# Shaping a minibinder for UPF0235 protein QGN29_02505

The target is UPF0235 protein QGN29_02505 from Temperatibacter marinus.

Target sequence: MAISLLDDYISVAIKAYPASKINRVMKPIVNDAGESYIHVYTTKAAEKGKANKAIINLLSEEWGLPKNSIHVARGEASRFKMIKITSHINERFALLQNWVKENN

Starting binder: MSRRERIRRRLERLRRLREAGSEDYDGAFFALMHEMVQDPELRGLADRAWDQYDRGELFSEEVEREIEEVLRR

The two are predicted to dock like this:
């Protein structure tokens, strides 16, 4: 749902919360309309590029993936973003599926 | 429910949110696009809609009609 395996990349749907009090990556939350997003809180401001760079760093840390494998593909100026992961996708998709199921 | 039925429901919701000027529009838009890219026949339309969105444009009725045409197949 929030994480999908396509032929040549993994697609990840996120909602960003810039200028938050803390840095946090939450497991997917489904809202009343059945929309599923990984919620990413960053202390960095919403200014062009700052929040996006912080989001990539937080996801890299949370998933143990290299920063250069994680891209903001869509929604650069939006709180809603599509993230692409473009290498080792079968192995990394399994890793992300396990991450979603972890009890944290 | 099939992915295409979810896409149809999300399209109907997006239409209503656009008409209402709702703050929920952006979230519904991305949820719809994320479902559409998973369908080979709709992926190109999702890319067009995302390009419009990234330019600050609302979801166009032209793209909406093309989506509906694919869903009828």

All structures and binding effects described here are computed predictions, not measurements.

## Contacts along the binder's helices

Q: Binder R10 in helix 1 hydrogen-bonds to the backbone of target G34, while A31 in helix 2 touches target E35 and bonds through its backbone to Y37. What does R10->P + A31->V do?

A: Predicted affinity falls sharply. P10 has no lasting target contact, and V31 rests against E35 and Y37 without the backbone bond. Proline may disturb the helix and valine may crowd the interface, but their effects are not separated here.

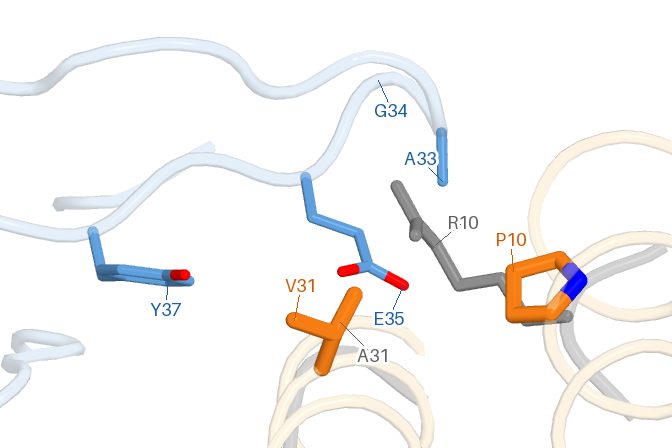
R10->P + A31->V near target G34, E35 and Y37, with old side chains gray, new ones orange and target residues blue. In every panel, a dashed line is a polar contact in that particular model; the text counts only contacts that most of the models share.

Q: Binder V37, late in helix 2, touches target L6. How does V37->W fare?

A: The modelled interaction gets weaker. W37 reaches target L6, Y9 and M82 and hydrogen-bonds to Y9. The added contacts do not explain the loss, though the large ring may fit with strain.

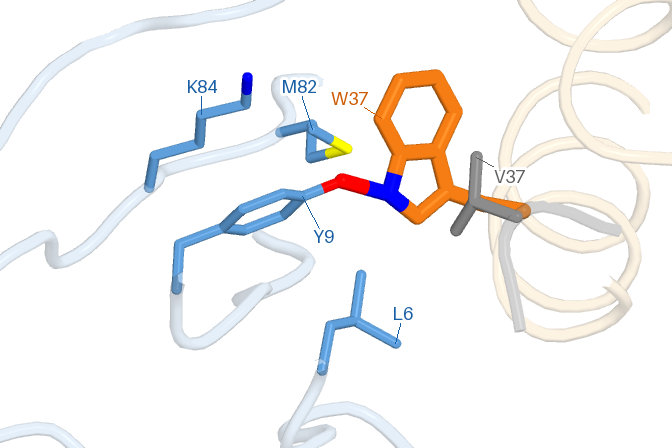
V37->W beside target L6, Y9 and M82.

Q: Binder F30, in the middle of helix 2, lies against target Y37, R74, G75, F80 and K81. What follows from F30->H?

A: The predicted effect is negative. H30 keeps Y37 and F80 and bonds to F80's backbone, but loses the rest, and binder Y53 stops resting on target S78. Burying a polar ring may cost more than the bond repays.

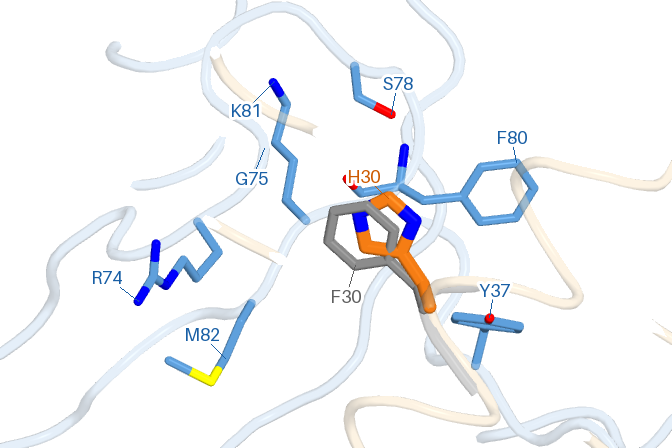
F30->H near target Y37 and F80.

Q: Binder H34 in helix 2 touches target A2 and A13 and hydrogen-bonds to S11 and the M1 backbone; binder R10 bonds to target G34. What about R10->D + H34->R?

A: The modelled interface deteriorates severely. D10 loses its hold, while R34 touches A13 and bonds to the backbones of target M1 and S36, losing S11. Either the shortened side chain at 10 or the charge at 34 could be responsible.

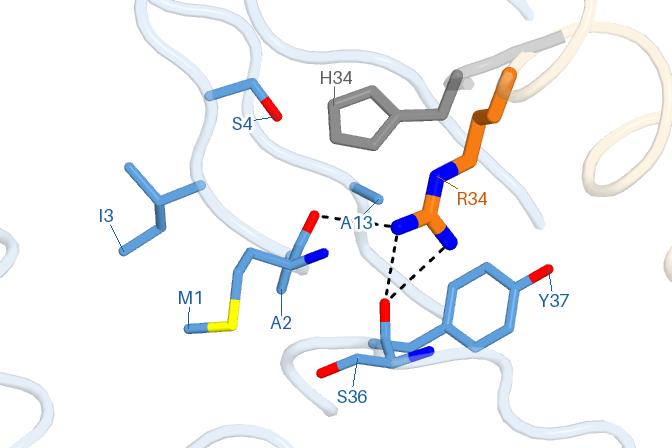
H34->R near target M1, A13 and S36.

Q: Binder R13 in helix 1 touches target A33 and forms a salt bridge with E35. Binder Y53 in helix 3 rests on and bonds to target S78. How does R13->K + Y53->R compare?

A: It is predicted to be damaging. K13 only grazes A33 and E35, and R53 makes no persistent contact. Lysine preserves the charge but perhaps not arginine's reach, although losing the ring at 53 could matter as much.

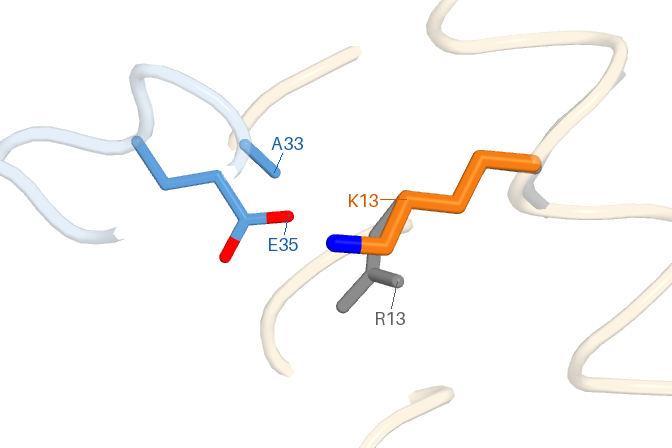
R13->K beside target A33 and E35.

## Helix 2 beside target Y37 and F80

Q: Binder F30 spans target Y37, R74, G75, F80 and K81. What happens when F30->Y adds a hydroxyl?

A: Predicted affinity falls. Y30 bonds to the backbones of G75 and F80, but binder Y53 loses target S78 and binder D54 loses its bond to G75. The hydroxyl may displace useful helix 3 contacts.

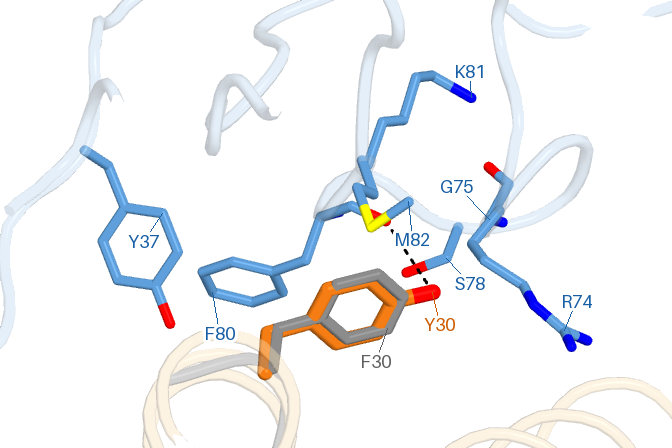
F30->Y near target G75, S78 and F80.

Q: Binder A28 in helix 2 just brushes target E35 and Y37, and F30 covers the patch around target F80. What comes of A28->V + F30->L?

A: The pair is predicted to be tolerated, with no clear gain, so the starting design remains the incumbent. V28 stays peripheral, while L30 meets target A13, Y37 and F80. An aromatic ring seems unnecessary at 30.

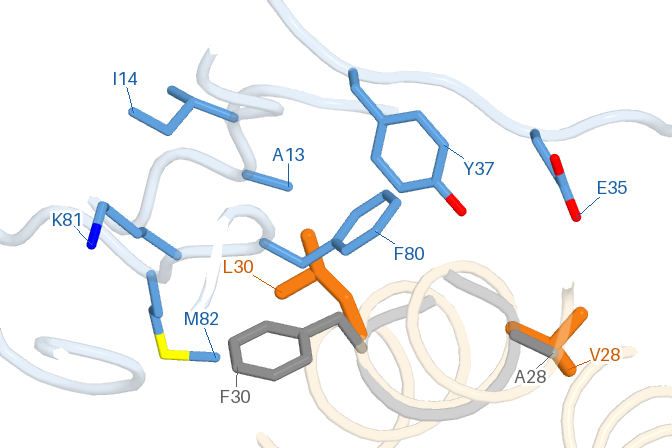
A28->V + F30->L near target A13, E35, Y37 and F80.

Q: With binder F30 on that same patch and binder V37 against target L6, what does F30->V + V37->L bring?

A: The modelled interface improves, and this variant becomes the incumbent. V30 retains target Y37 and F80, L37 lightly brushes L6, Y9, S11 and M82, and binder H34 settles against S11. A smaller nonpolar residue at 30 may let the helix seat better, but neither change is tested alone.

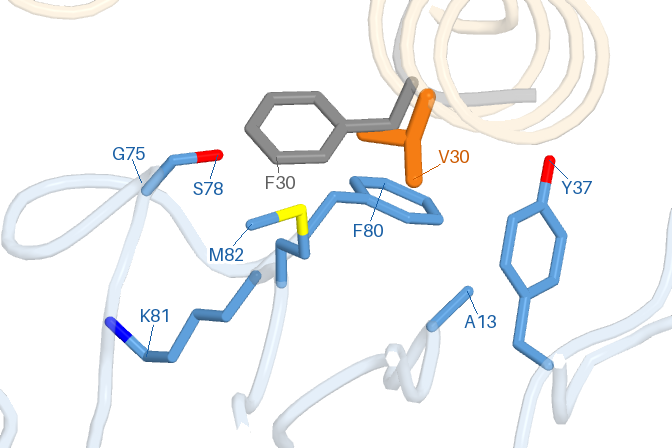
F30->V near target Y37 and F80.

## The target strand from S11 to A13

Q: Binder H34 now touches target A2, I3, S11 and A13, with hydrogen bonds to M1 and S11. What does H34->M do?

A: Predicted affinity holds about level, and the incumbent stays. M34 lies against target S11, V12, A13 and M82, and binder W50 regains contact with M82. Nonpolar packing apparently offsets the lost bonds.

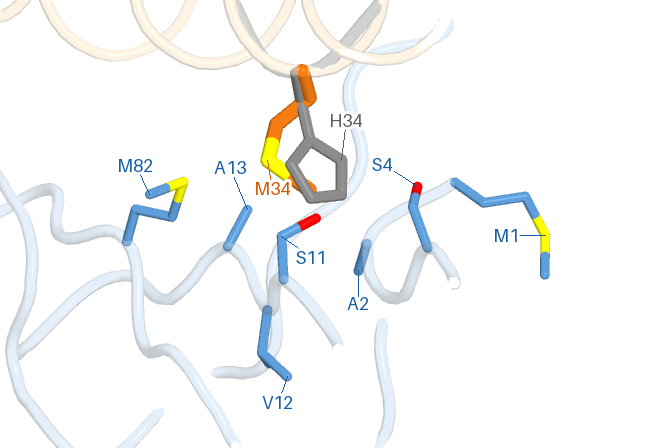
H34->M beside target S11, V12, A13 and M82.

Q: Binder H34 bonds to target M1 and S11. Binder D54 in helix 3 forms a salt bridge with target R74 and bonds to the G75 backbone. What about H34->W + D54->S?

A: The predicted effect is strongly negative. The binder cannot be placed reliably, so its new contacts are unknown. Tryptophan may be too bulky, and serine removes a charge that complements R74.

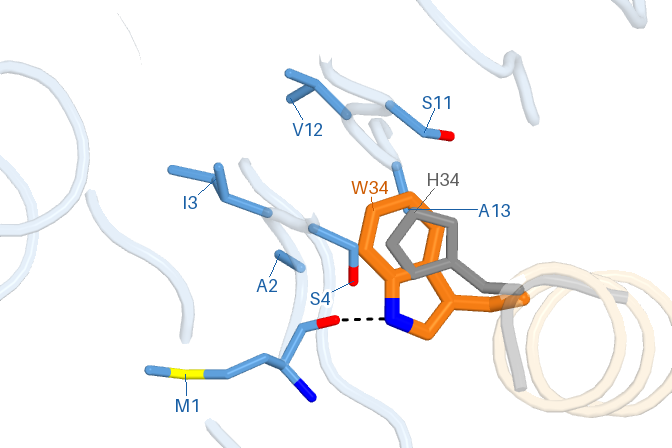
H34->W near target M1, S11 and A13.

Q: Binder D51 in helix 3 also forms a salt bridge with target R74. With H34 still bonded to M1 and S11, how does H34->Y + D51->Q fare?

A: The modelled interaction gets much weaker. Y34 touches target S11, V12, A13 and M82 and bonds to the V12 and A13 backbones. However, Q51 scarcely reaches R74, and binder D54 loses its salt bridge too. Weakened charge pairing is a plausible cause, as is ring bulk at 34.

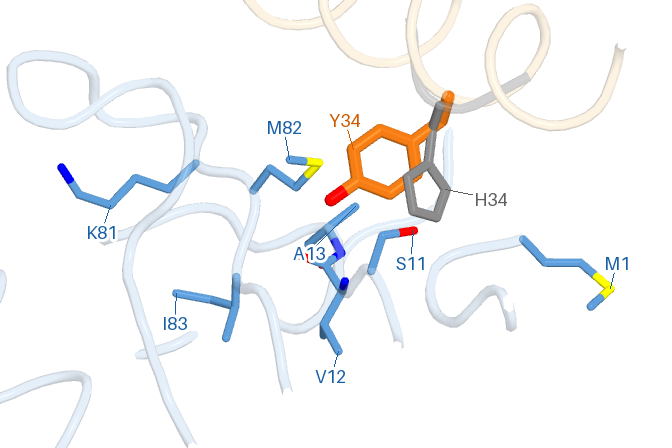
H34->Y beside target S11, V12, A13 and M82.

## Helix 2 and its surroundings

Q: Binder G27, early in helix 2, bonds through its backbone to target Y37. What does G27->S change?

A: It is predicted to be advantageous and joins the incumbent. S27 keeps that bond, adds one to target E35 and touches F80, while binder A31 recovers its backbone bond to Y37. Serine seems small enough to fit while offering a hydroxyl to the nearby acid.

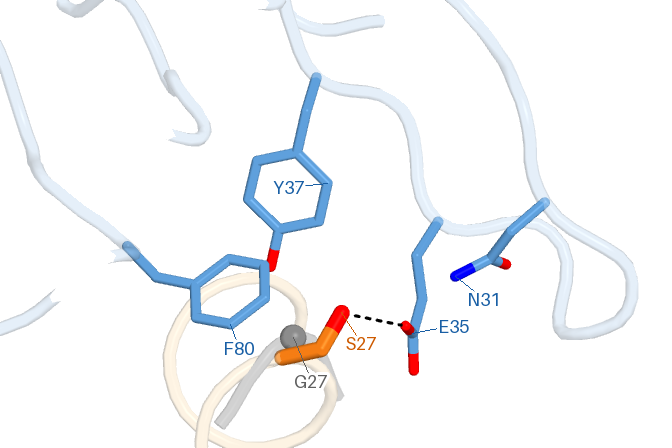
G27->S among target E35, Y37 and F80.

Q: Binder E23, in the loop before helix 2, has no regular target contact. Does E23->G matter?

A: The predicted effect is neutral, and the change is not kept. G23 also stays clear of the target, which probably explains why.

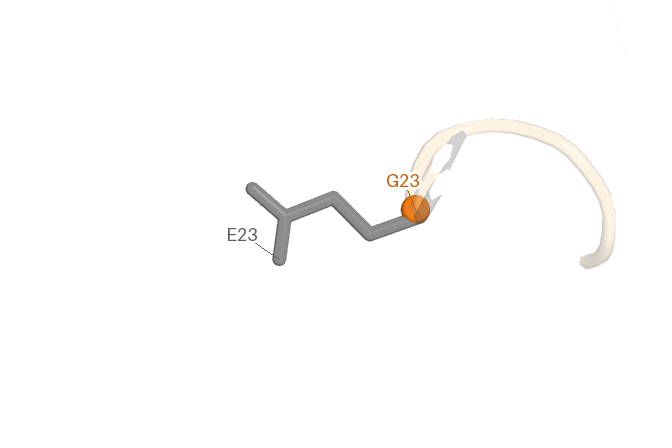
E23->G, with no target residue close enough to draw.

Q: At opposite ends of helix 2, binder D26 touches target F80, and binder Q38 touches and hydrogen-bonds to target S4. What follows from D26->Q + Q38->F?

A: Predicted affinity falls steeply. Q26 still meets F80, and F38 meets S4 but cannot form the side-chain bond. That loss may contribute, as may removing the charge at 26.

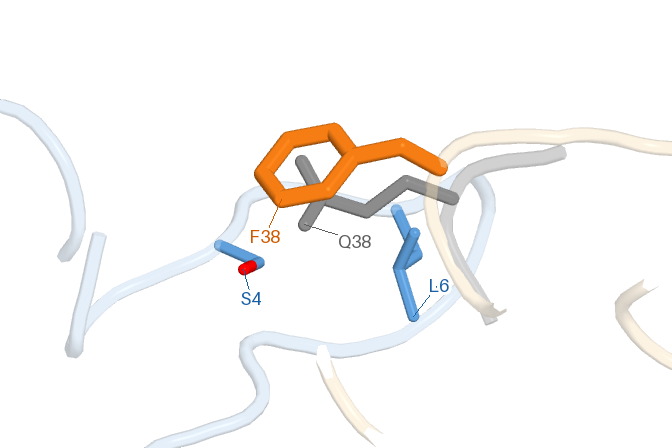
Q38->F beside target S4 and L6.

Q: Binder A31 touches target E35 and bonds through its backbone to Y37. What if A31->G removes its methyl group?

A: The modelled interface deteriorates. G31 keeps the backbone bond but loses E35, and binder R13 slips off target A33. The methyl probably both fills a small space and steadies the helix.

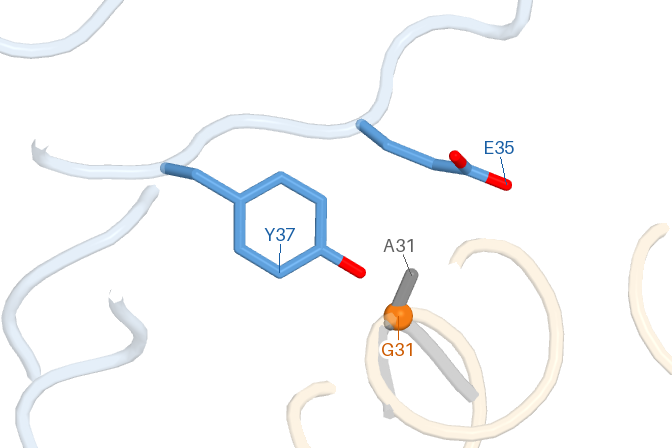
A31->G near target E35 and Y37.

## Helices 2 and 3 together

Q: Binder D26 rests against target F80, while binder D54 engages target R74 and the G75 backbone. How does D26->G + D54->E compare?

A: It is predicted to be highly damaging. G26 only skims target Y37 and F80, and binder Y53 stops resting on S78, though E54 keeps both interactions. Lost packing or a looser helix at 26 could explain this, but the longer acid cannot be ruled out.

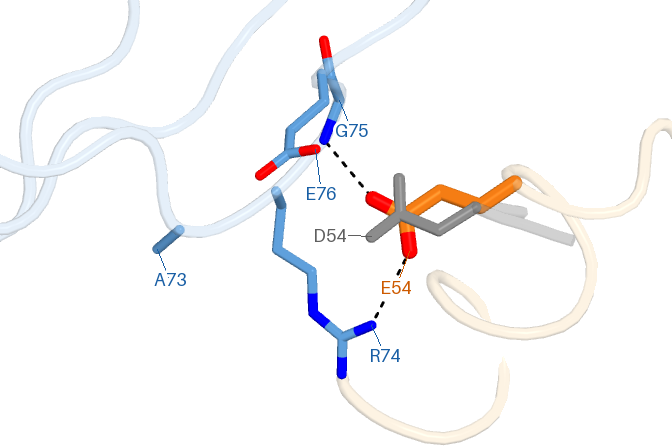
D54->E beside target R74 and G75.

Q: Binder H34 bonds to target M1 and S11, and binder Y53 rests on and bonds to target S78. What does H34->M + Y53->F give?

A: Predicted affinity rises, and both changes enter the incumbent. M34 again meets target S11, V12, A13 and M82, while F53 lies against G75 and S78. Binder D26 now bonds to S78, and W50 trades G75 for M82. Since H34->M alone was neutral in an earlier incumbent, the gain may come from F53 freeing S78 for D26, or from the combination.

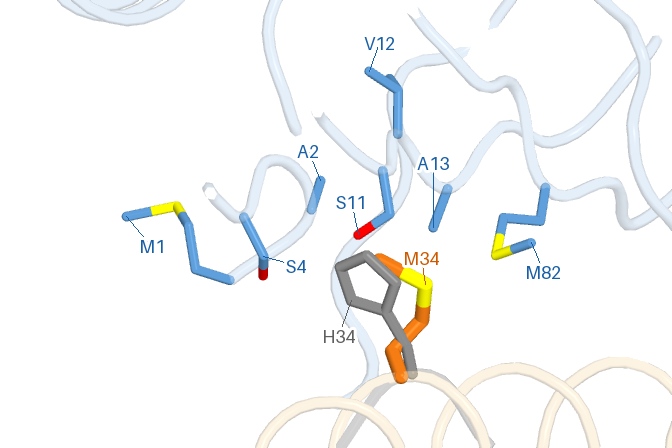
H34->M beside target S11, V12, A13 and M82.

Q: Binder A31 still touches target E35 and bonds to Y37. What does A31->V do by itself?

A: The modelled interaction gets weaker, so alanine stays. V31 touches both residues but loses the backbone bond. As glycine also fared worse, this space seems sized for a methyl group.

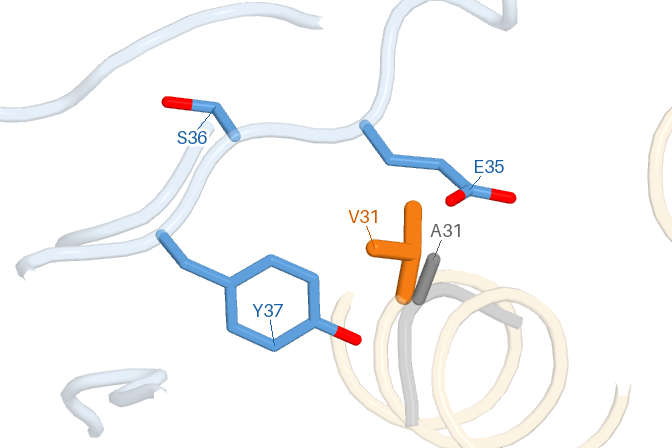
A31->V near target E35 and Y37.

The best design overall carries G27->S + F30->V + H34->M + V37->L + Y53->F. It is predicted to bind far better than the start, with a confidently modelled interface.

Final binder: MSRRERIRRRLERLRRLREAGSEDYDSAFVALMMEMLQDPELRGLADRAWDQFDRGELFSEEVEREIEEVLRR

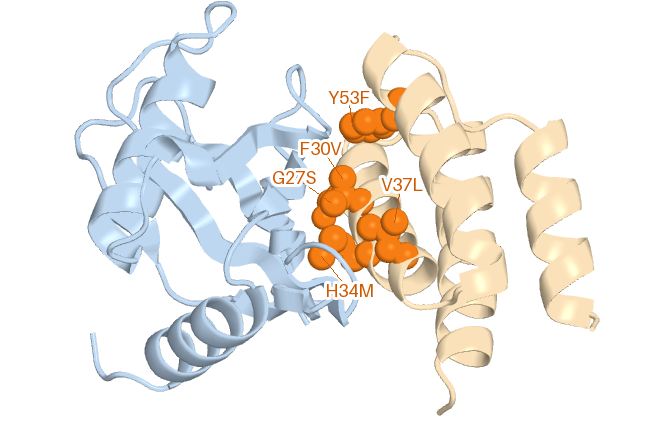
The final complex, with the target pale blue, the binder pale orange and side chains that differ from the start as orange spheres.

## What this target wants

Along helix 2, the predictions favor compact side chains facing target E35, Y37 and F80: serine at binder position 27, alanine at 31 and an aliphatic residue such as valine at 30. Methionine at 34 and leucine at 37 suit the surface around target M82.

On helix 3, they favor keeping binder D47, D51 and D54 around target R74, with W50 against R74 and M82 and a phenyl ring at 53 over G75 and S78. The final model also pairs binder R10 with target G34, R13 with E35, D26 with S78 and F80, Q38 with S4, and R43 with D7. Support for these positions comes only from paired changes or modelled contacts.

The predictions argue against polar rings at 30, tryptophan at 37, and glycine or valine at 31. Less certainly, they disfavor large rings or arginine at 34 and removing the acids around target R74. Extra contacts alone do not ensure stronger predicted binding, particularly when they displace a neighbor's.